Substitutions in an antibody against a Brachybacterium cupin

The target is a cupin from Brachybacterium: MVALTNVITLAIDRAREAADGHYTHHLVRTGPLQQTVIALREGVRFQEHDSQVPGTLYILRGAIRVDAAEPFVLQSGTLHEMPPHRRSFEAIQDTVMLLTAVPGPASVEGEDIVYVLPPA

The starting antibody Fv, with each chain numbered sequentially: VH: QVQLVQSGAEVKKPGASVKVSCKASGYTFTDHNISWVRQAPGQGIEWMGWITTYNGNTNYAQKVQGRVTMTTDRSTSTAYMDLRSLRSDDTAVYYCARDGPFSIFDPDSYSALGVWGQGTTVTVSS VL: DVVMTQSPLSLPVTLGQPASISCRSSQSLEHNIGDNRLNWFQQRPGQSPRRLIYKVSNRDSGVPDRFSGSGSGTDFTLKISRVEAEDVGFYYCMQDALKPYTFGGGTKVEIK

In silico complex, binder last:
């Protein structure tokens, strides 16, 4: 069991020191489920495009601006479902979020699931 | 094809300024940061800073802090590096290079300085 | 700043023979667990630097498989399995783990 409070503090400190302003820490990689803590220094921008990976961002601390027709902000305590199309995001504060994702979109019938990961 | 094309060589006197341009093509300009590096004759490579093309934020190396300004023009997909109060030891070849991008689902895809411009020779002499 | 120390400074090699260049950092380059931020660049005479390898061992597109990188923590190596005439030039390691980006002093590779 991992206390997220401890991970948040470490992750922010690591992101502040990193050359590119981000830090990732994989918490769970169990079968198709991935949970990753991601810290971003204020001003760091990221984008996702052509994503077939279902996922959510939960903002643990800070805030993220989402580029859309009308831009909006994800505040701490917000759960955001990742859109299936290209979006750009900017940390408007030092931010820590929990990414939950299910890479490998293929599933098969029955109790056995065969994971087919998307190309890298 | 991804390409960074820089402005031509410059000869300057001490105390002057130089502004080097870096025009990007073959990709979405605001998806990647631009770094500037320089290489004095017979010397190694020194990083000068980067600019975040999306929002204009800059990070300068301490050695040039106060004398350098990095800017972008999104409408022309062009980055600029303006170095002021030139000294003879600023004589170098100046390069722009493309960083990034960062993807949350694939953070390992990020890479620094993956595409370089052809270089711009700046000579500072009396 | 992270100090990057390369050795040797000059590396004369016989055509067709292997070459090995060492790079040592003053601090660990491991940022994420298992993710070492060490890169290798080639600069042929009169040309811009060209990235060969990023994150220790990943070859860039179009880089021949005779180039390989290895290492972790503070010690890294670039190997050329069989040196060709076109491999003449300078080689630099560079770290992008911590600000500012810093480069090694370079290794001149030349044919004996």

All structures and outcomes here are computed, so each verdict reflects a model's view of the interface rather than a measurement.

Step 1 combines heavy N55A/D108G with light A97F/L98S and is predicted to be very harmful. In the starting design, our first reference, heavy Asn55 hydrogen-bonds to target Gly43 and Glu90, light Ala97 pairs its backbone with that of target Ala19, and light Leu98 rests against target Glu17. The model cannot place the variant reliably, so no single substitution can be blamed.

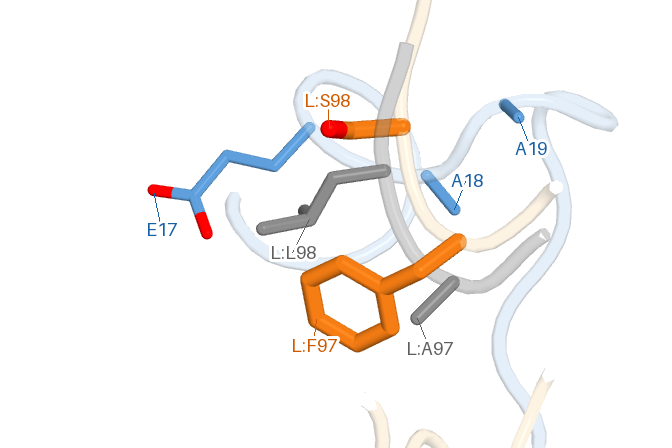
Light A97F/L98S near target Glu17, Ala18 and Ala19, with old side chains in gray, new ones in orange and target residues in blue. In every panel, a dashed line is a polar contact in that particular model; the text follows the consensus of the predictions, so the two can differ.

Step 2, heavy D31S/Y110D with light N32G/A97L, is far less likely to bind, by the model. No dependable structure emerges, but serine cannot keep the salt bridge from heavy Asp31 to target Arg86, and glycine lacks the side chain that light Asn32 sets against target Thr24.

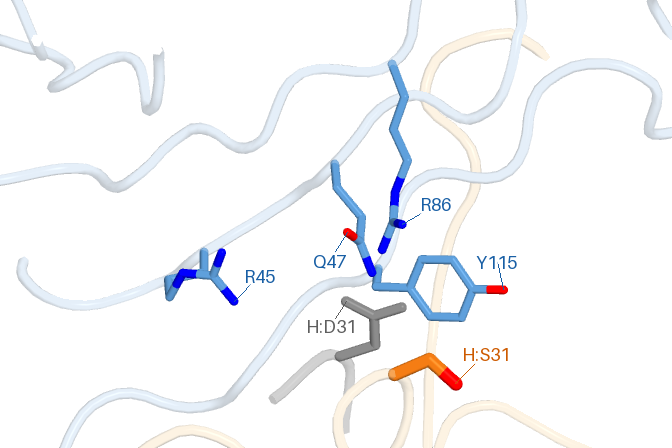
Heavy D31S with target Arg45, Gln47 and Arg86.

In step 3, heavy F102I/I104P is predicted to destabilize the complex severely. Both original CDR-H3 residues occupy a largely hydrophobic patch: Phe102 against target His22, Leu40 and Phe46, and Ile104 against target Ile38, Phe46, Met97 and Leu99. The new arrangement is uncertain, though losing a ring and constraining the loop with proline could each spoil that fit.

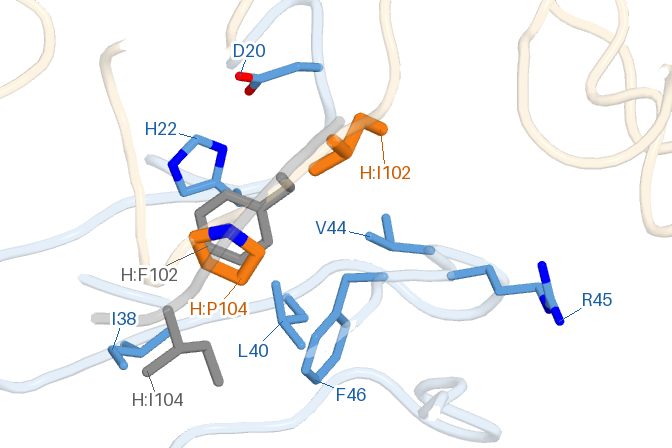
Heavy F102I/I104P among target His22, Ile38, Leu40 and Phe46.

Step 4 tries heavy T30Q/W50L/Y54E/I104W, and the predicted harm is large. The variant has no clear placement. Tryptophan may be too big for the site of heavy Ile104, and glutamate may be repelled by target Asp67, which hydrogen-bonds to heavy Tyr54 in the reference.

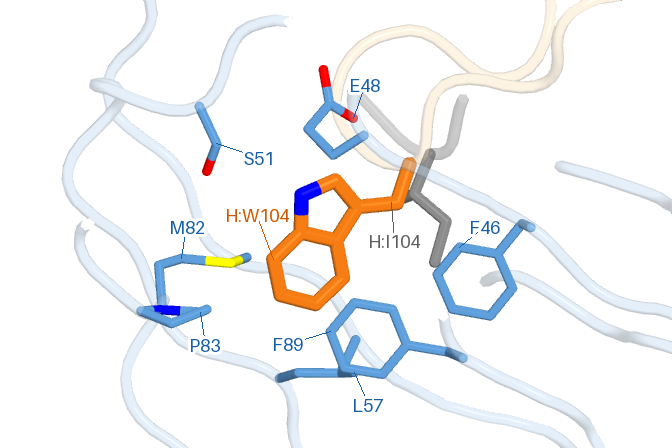
Heavy I104W with target Phe46, Glu48, Leu57 and Met82.

Heavy N33D/N57K, step 5, is predicted to be harmless, with no real gain. Heavy Asn57 only grazes target Gly43, whereas lysine lies against it and forms a salt bridge with target Glu42. Heavy position 33 has no lasting contact either way. An exposed charge pair may do little more than repay the cost of shedding water, and the reference stays.

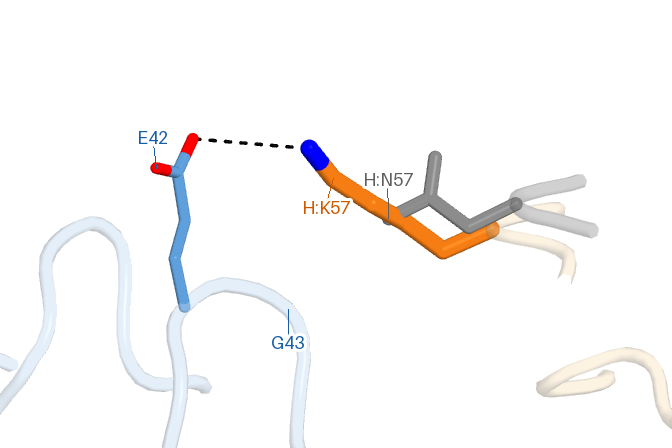
Heavy N57K beside target Glu42 and Gly43.

Step 6 joins heavy N55S/Y110D to light A97F/L98N and makes binding much less likely in the model. With no trustworthy structure, the causes are guesses. Aspartate at heavy 110 may repel target Asp20, which the tyrosine touches, and polar asparagine may poorly replace light Leu98 against target Glu17.

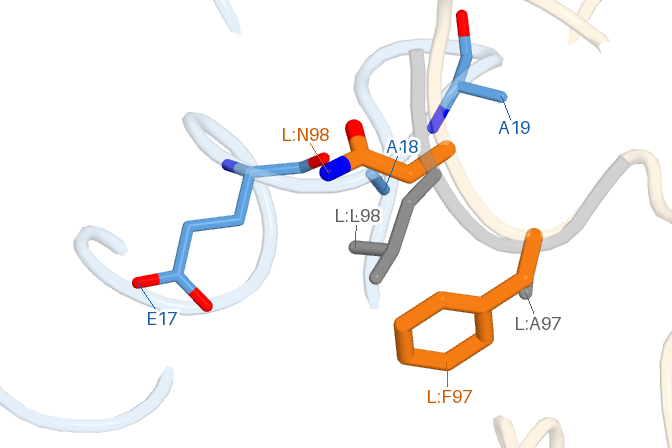
Light A97F/L98N, overlaid on the reference pose, near target Glu17, Ala18 and Ala19.

Step 7, heavy T28D/F105M, leaves predicted stability about the same. Heavy Phe105 touches target Glu48, Val53, Met82, Leu99 and Ala101, while methionine keeps only Val53. Heavy position 28 brushes target Arg86 before and after. The contacts do not explain why the lost packing costs so little, and neither substitution is kept.

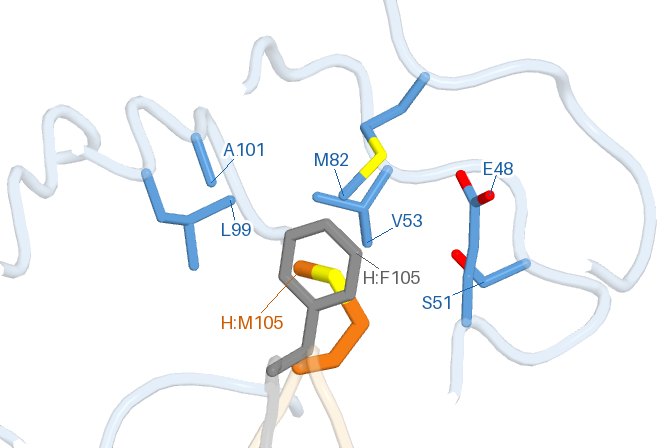
Heavy F105M with target Val53, Met82, Leu99 and Ala101.

For step 8, heavy F102Y/D106E/Y110V with light R37W, the prediction is strong destabilization. The model finds no convincing way to seat this antibody. Tryptophan cannot reproduce the salt bridge from light Arg37 to target Asp20, and a hydroxyl at heavy 102 may be unwelcome beside target Leu40 and Phe46.

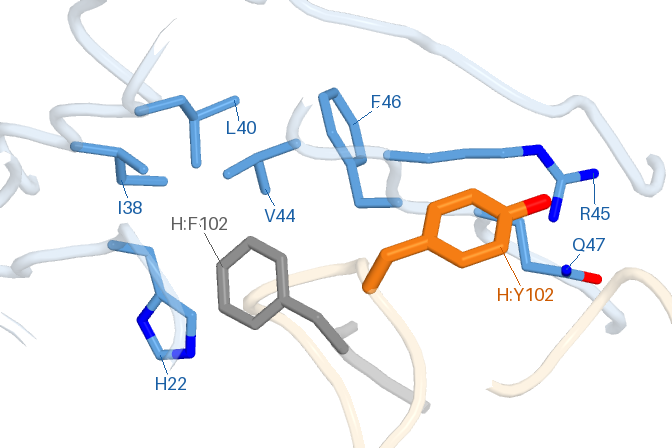
Heavy F102Y, overlaid on the reference pose, among target His22, Leu40 and Phe46.

Step 9 makes heavy S103E/I104V, which is predicted to be neutral. Heavy Ser103 hardly reaches target Gln47, but glutamate hydrogen-bonds to it and to target His49. The valine keeps target Phe46 and trades Ile38, Met97 and Leu99 for Gln47 and Glu48, while heavy Thr30 and Asp31 lose hydrogen bonds. Gains and losses may cancel, and the reference is unchanged.

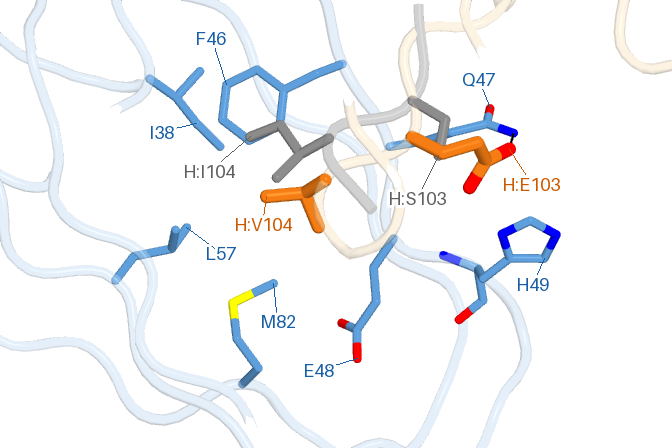
Heavy S103E/I104V along target Phe46, Gln47, Glu48 and His49.

Step 10, heavy T28Q/I104Y/Y110N with light N32Y, is predicted to be highly harmful. Its geometry is unresolved. Crowding is plausible, since bulky tyrosines replace both heavy Ile104 in the hydrophobic patch and light Asn32, a compact hydrogen-bonding partner of target Thr24.

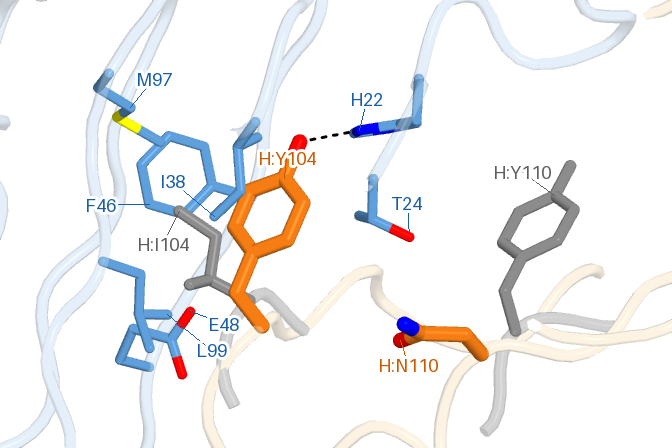
Heavy I104Y/Y110N with target His22, Ile38, Phe46 and Leu99.

With heavy D31G/D106N/Y110L and light N32R, step 11 is much less likely to bind, by the model, and yields no reliable complex. As in step 2, it removes the side chains that pair with target Arg86 and Thr24. Those polar contacts may matter, although both steps also replace heavy Tyr110.

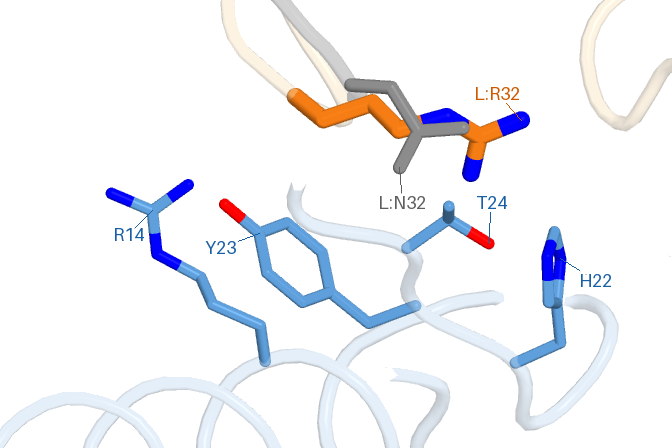
Light N32R near target Arg14, His22, Tyr23 and Thr24.

Step 12, heavy T52Y/N55P/D106F/S109Y, is predicted to stabilize the complex greatly and becomes the reference. Positions that had no stable contact now present rings: heavy Tyr52 lies against target Arg45 and hydrogen-bonds to its backbone, heavy Phe106 meets target His49 and Leu117, and heavy Tyr109 also reaches His49. Heavy Pro55 exchanges the asparagine's hydrogen bonds for packing against target Arg45, so those bonds appear dispensable here.

The antibody also shifts. Heavy Tyr54 and Ser103 gain hydrogen bonds to target Arg45 and Gln47 respectively, while heavy Thr30 loses its bond to Arg45 and heavy Tyr110 leaves target Asp20. Aromatic rings suit the flat faces of arginine and histidine, which may explain the gain, but the credit belongs to the whole set.

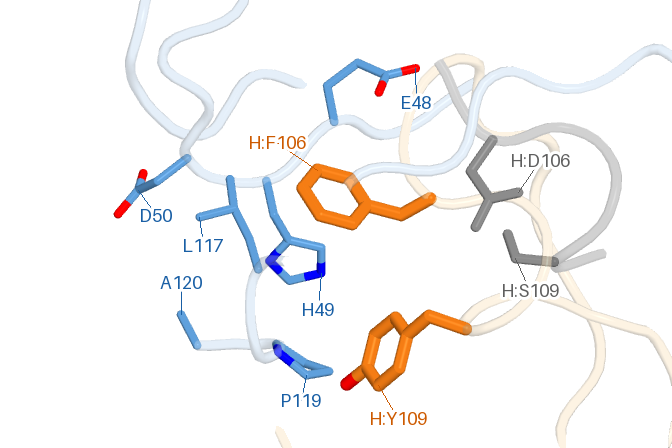
Heavy D106F/S109Y with target Glu48, His49, Asp50 and Leu117.

Step 13 adds heavy F105W/Y109D and light L98F/K99R, and is predicted to be very harmful against the new reference. Tryptophan keeps much of the hydrophobic packing of heavy Phe105 but loses its backbone hydrogen bond to target Glu48. Heavy Asp109 lets go of target His49, and heavy Phe102 and Ser103 lose their bonds to the target Gln47 backbone. Light Phe98 still touches target Glu17, while light Arg99 sits near the like charge of target Arg41. New contacts elsewhere apparently cannot compensate.

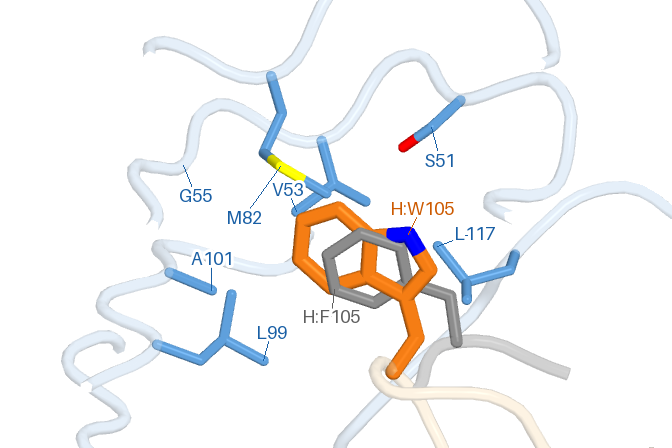
Heavy F105W among target Val53, Met82, Leu99 and Ala101.

In step 14, heavy F105W/Y109S/Y110T with light D35N is predicted to destabilize the complex sharply. Heavy Trp105 again lacks the backbone bond to target Glu48. The smaller residues at heavy 109 and 110 give up target His49, which both tyrosines touch in the reference, and heavy Tyr52 and Ser103 lose hydrogen bonds. These losses seem to outweigh any relief from neutralizing light Asp35 near target Asp112.

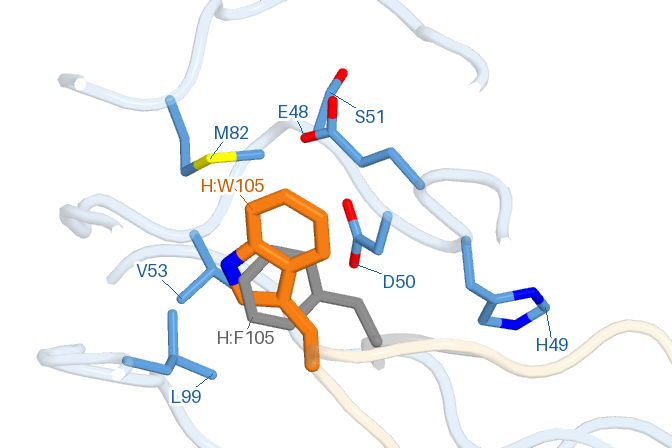
Heavy F105W with target Glu48, His49, Val53 and Met82.

Step 15, heavy Y52Q/N57Y/I104Y with light L98Q, is far less likely to bind, by the model. The antibody moves, heavy Gln52 loses target Arg45, and heavy Tyr57 settles against target Asp20. Heavy Tyr104 retains target Phe46 but not Ile38, heavy Phe102 leaves target Leu40, and light Gln98 drops target Glu17. Added rings, it seems, help only where they fit.

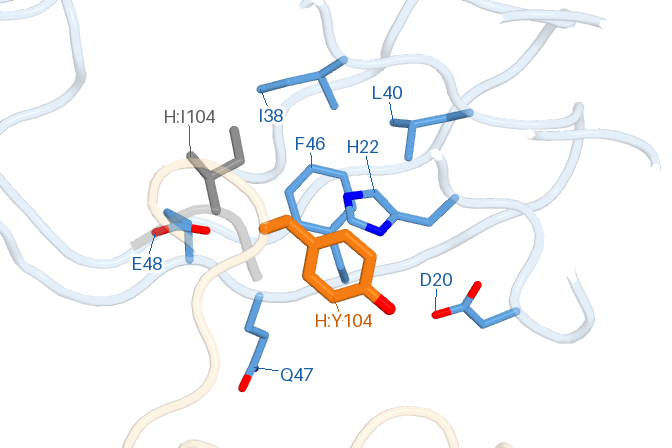
Heavy I104Y near target Ile38, Leu40, Phe46 and Glu48.

Step 16 pairs heavy T28E with light H31Q, is predicted to be helpful, and is carried forward. Light Gln31 keeps the histidine's hydrogen bond to the target His22 backbone but sheds its packing against target Ala18 and Tyr23. Heavy Glu28 just reaches target Arg86, and heavy Tyr109 gains target Pro118. Charge attraction might contribute, but step 7 showed no gain with aspartate at heavy 28, and the contacts do not clearly explain this result.

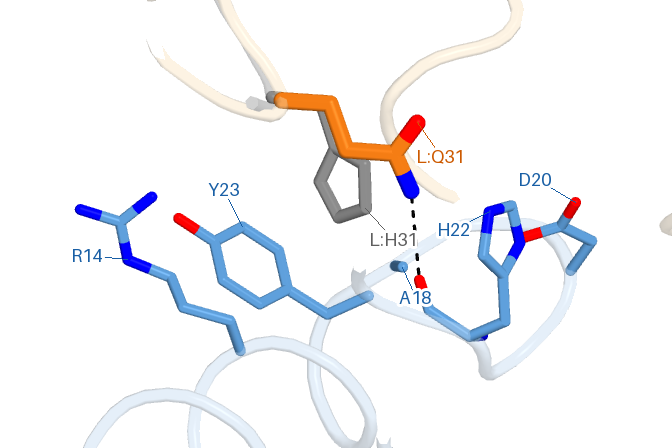
Light H31Q with target Ala18, His22 and Tyr23.

The best design carries heavy T28E/T52Y/N55P/D106F/S109Y and light H31Q, and is predicted to be far more likely to bind than the start: VH: QVQLVQSGAEVKKPGASVKVSCKASGYEFTDHNISWVRQAPGQGIEWMGWIYTYPGNTNYAQKVQGRVTMTTDRSTSTAYMDLRSLRSDDTAVYYCARDGPFSIFFPDYYSALGVWGQGTTVTVSS VL: DVVMTQSPLSLPVTLGQPASISCRSSQSLEQNIGDNRLNWFQQRPGQSPRRLIYKVSNRDSGVPDRFSGSGSGTDFTLKISRVEAEDVGFYYCMQDALKPYTFGGGTKVEIK

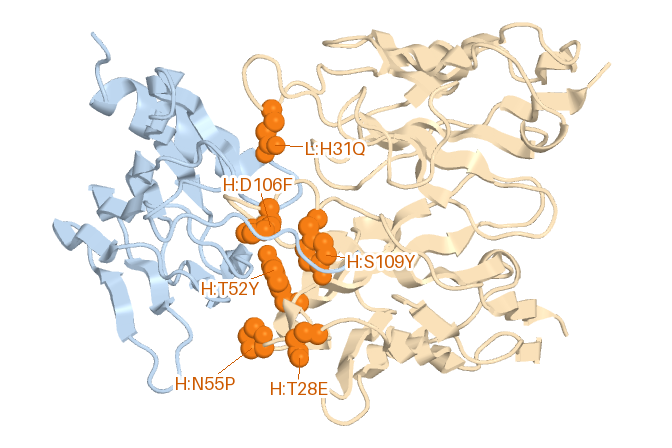
The final complex, with the target in pale blue, the antibody in pale orange and side chains that differ from the start as orange spheres.

For this cupin, the predictions favor a hydrophobic CDR-H3 whose backbone hydrogen-bonds to target Gln47 and Glu48. Heavy Phe102, Ile104 and Phe105 cover the patch around target Ile38, Phe46, Met82 and Leu99. Phenylalanine is the safest choice at heavy 102 and 105, and a branched aliphatic residue at 104. Variants with heavy Val104 or Met105 are tolerated in the starting background.

Around that core, the predictions favor aromatics at heavy 106 and 109 against target His49 and Pro118, and heavy Tyr52, Tyr54 and Pro55 against target Arg45. They also support keeping heavy Asp31 opposite target Arg86, heavy Tyr110 on target Gln47, hydrogen-bonding side chains at light 31 and 32 for target His22 and Thr24, and light Ala97 and Leu98 beside target Ala19 and Glu17.

The changes to avoid appear to be proline or large rings at heavy 104, tryptophan at heavy 105, and removal of the tyrosines at heavy 52, 109 and 110. Every step changes several residues together, so these preferences are inferred from combinations.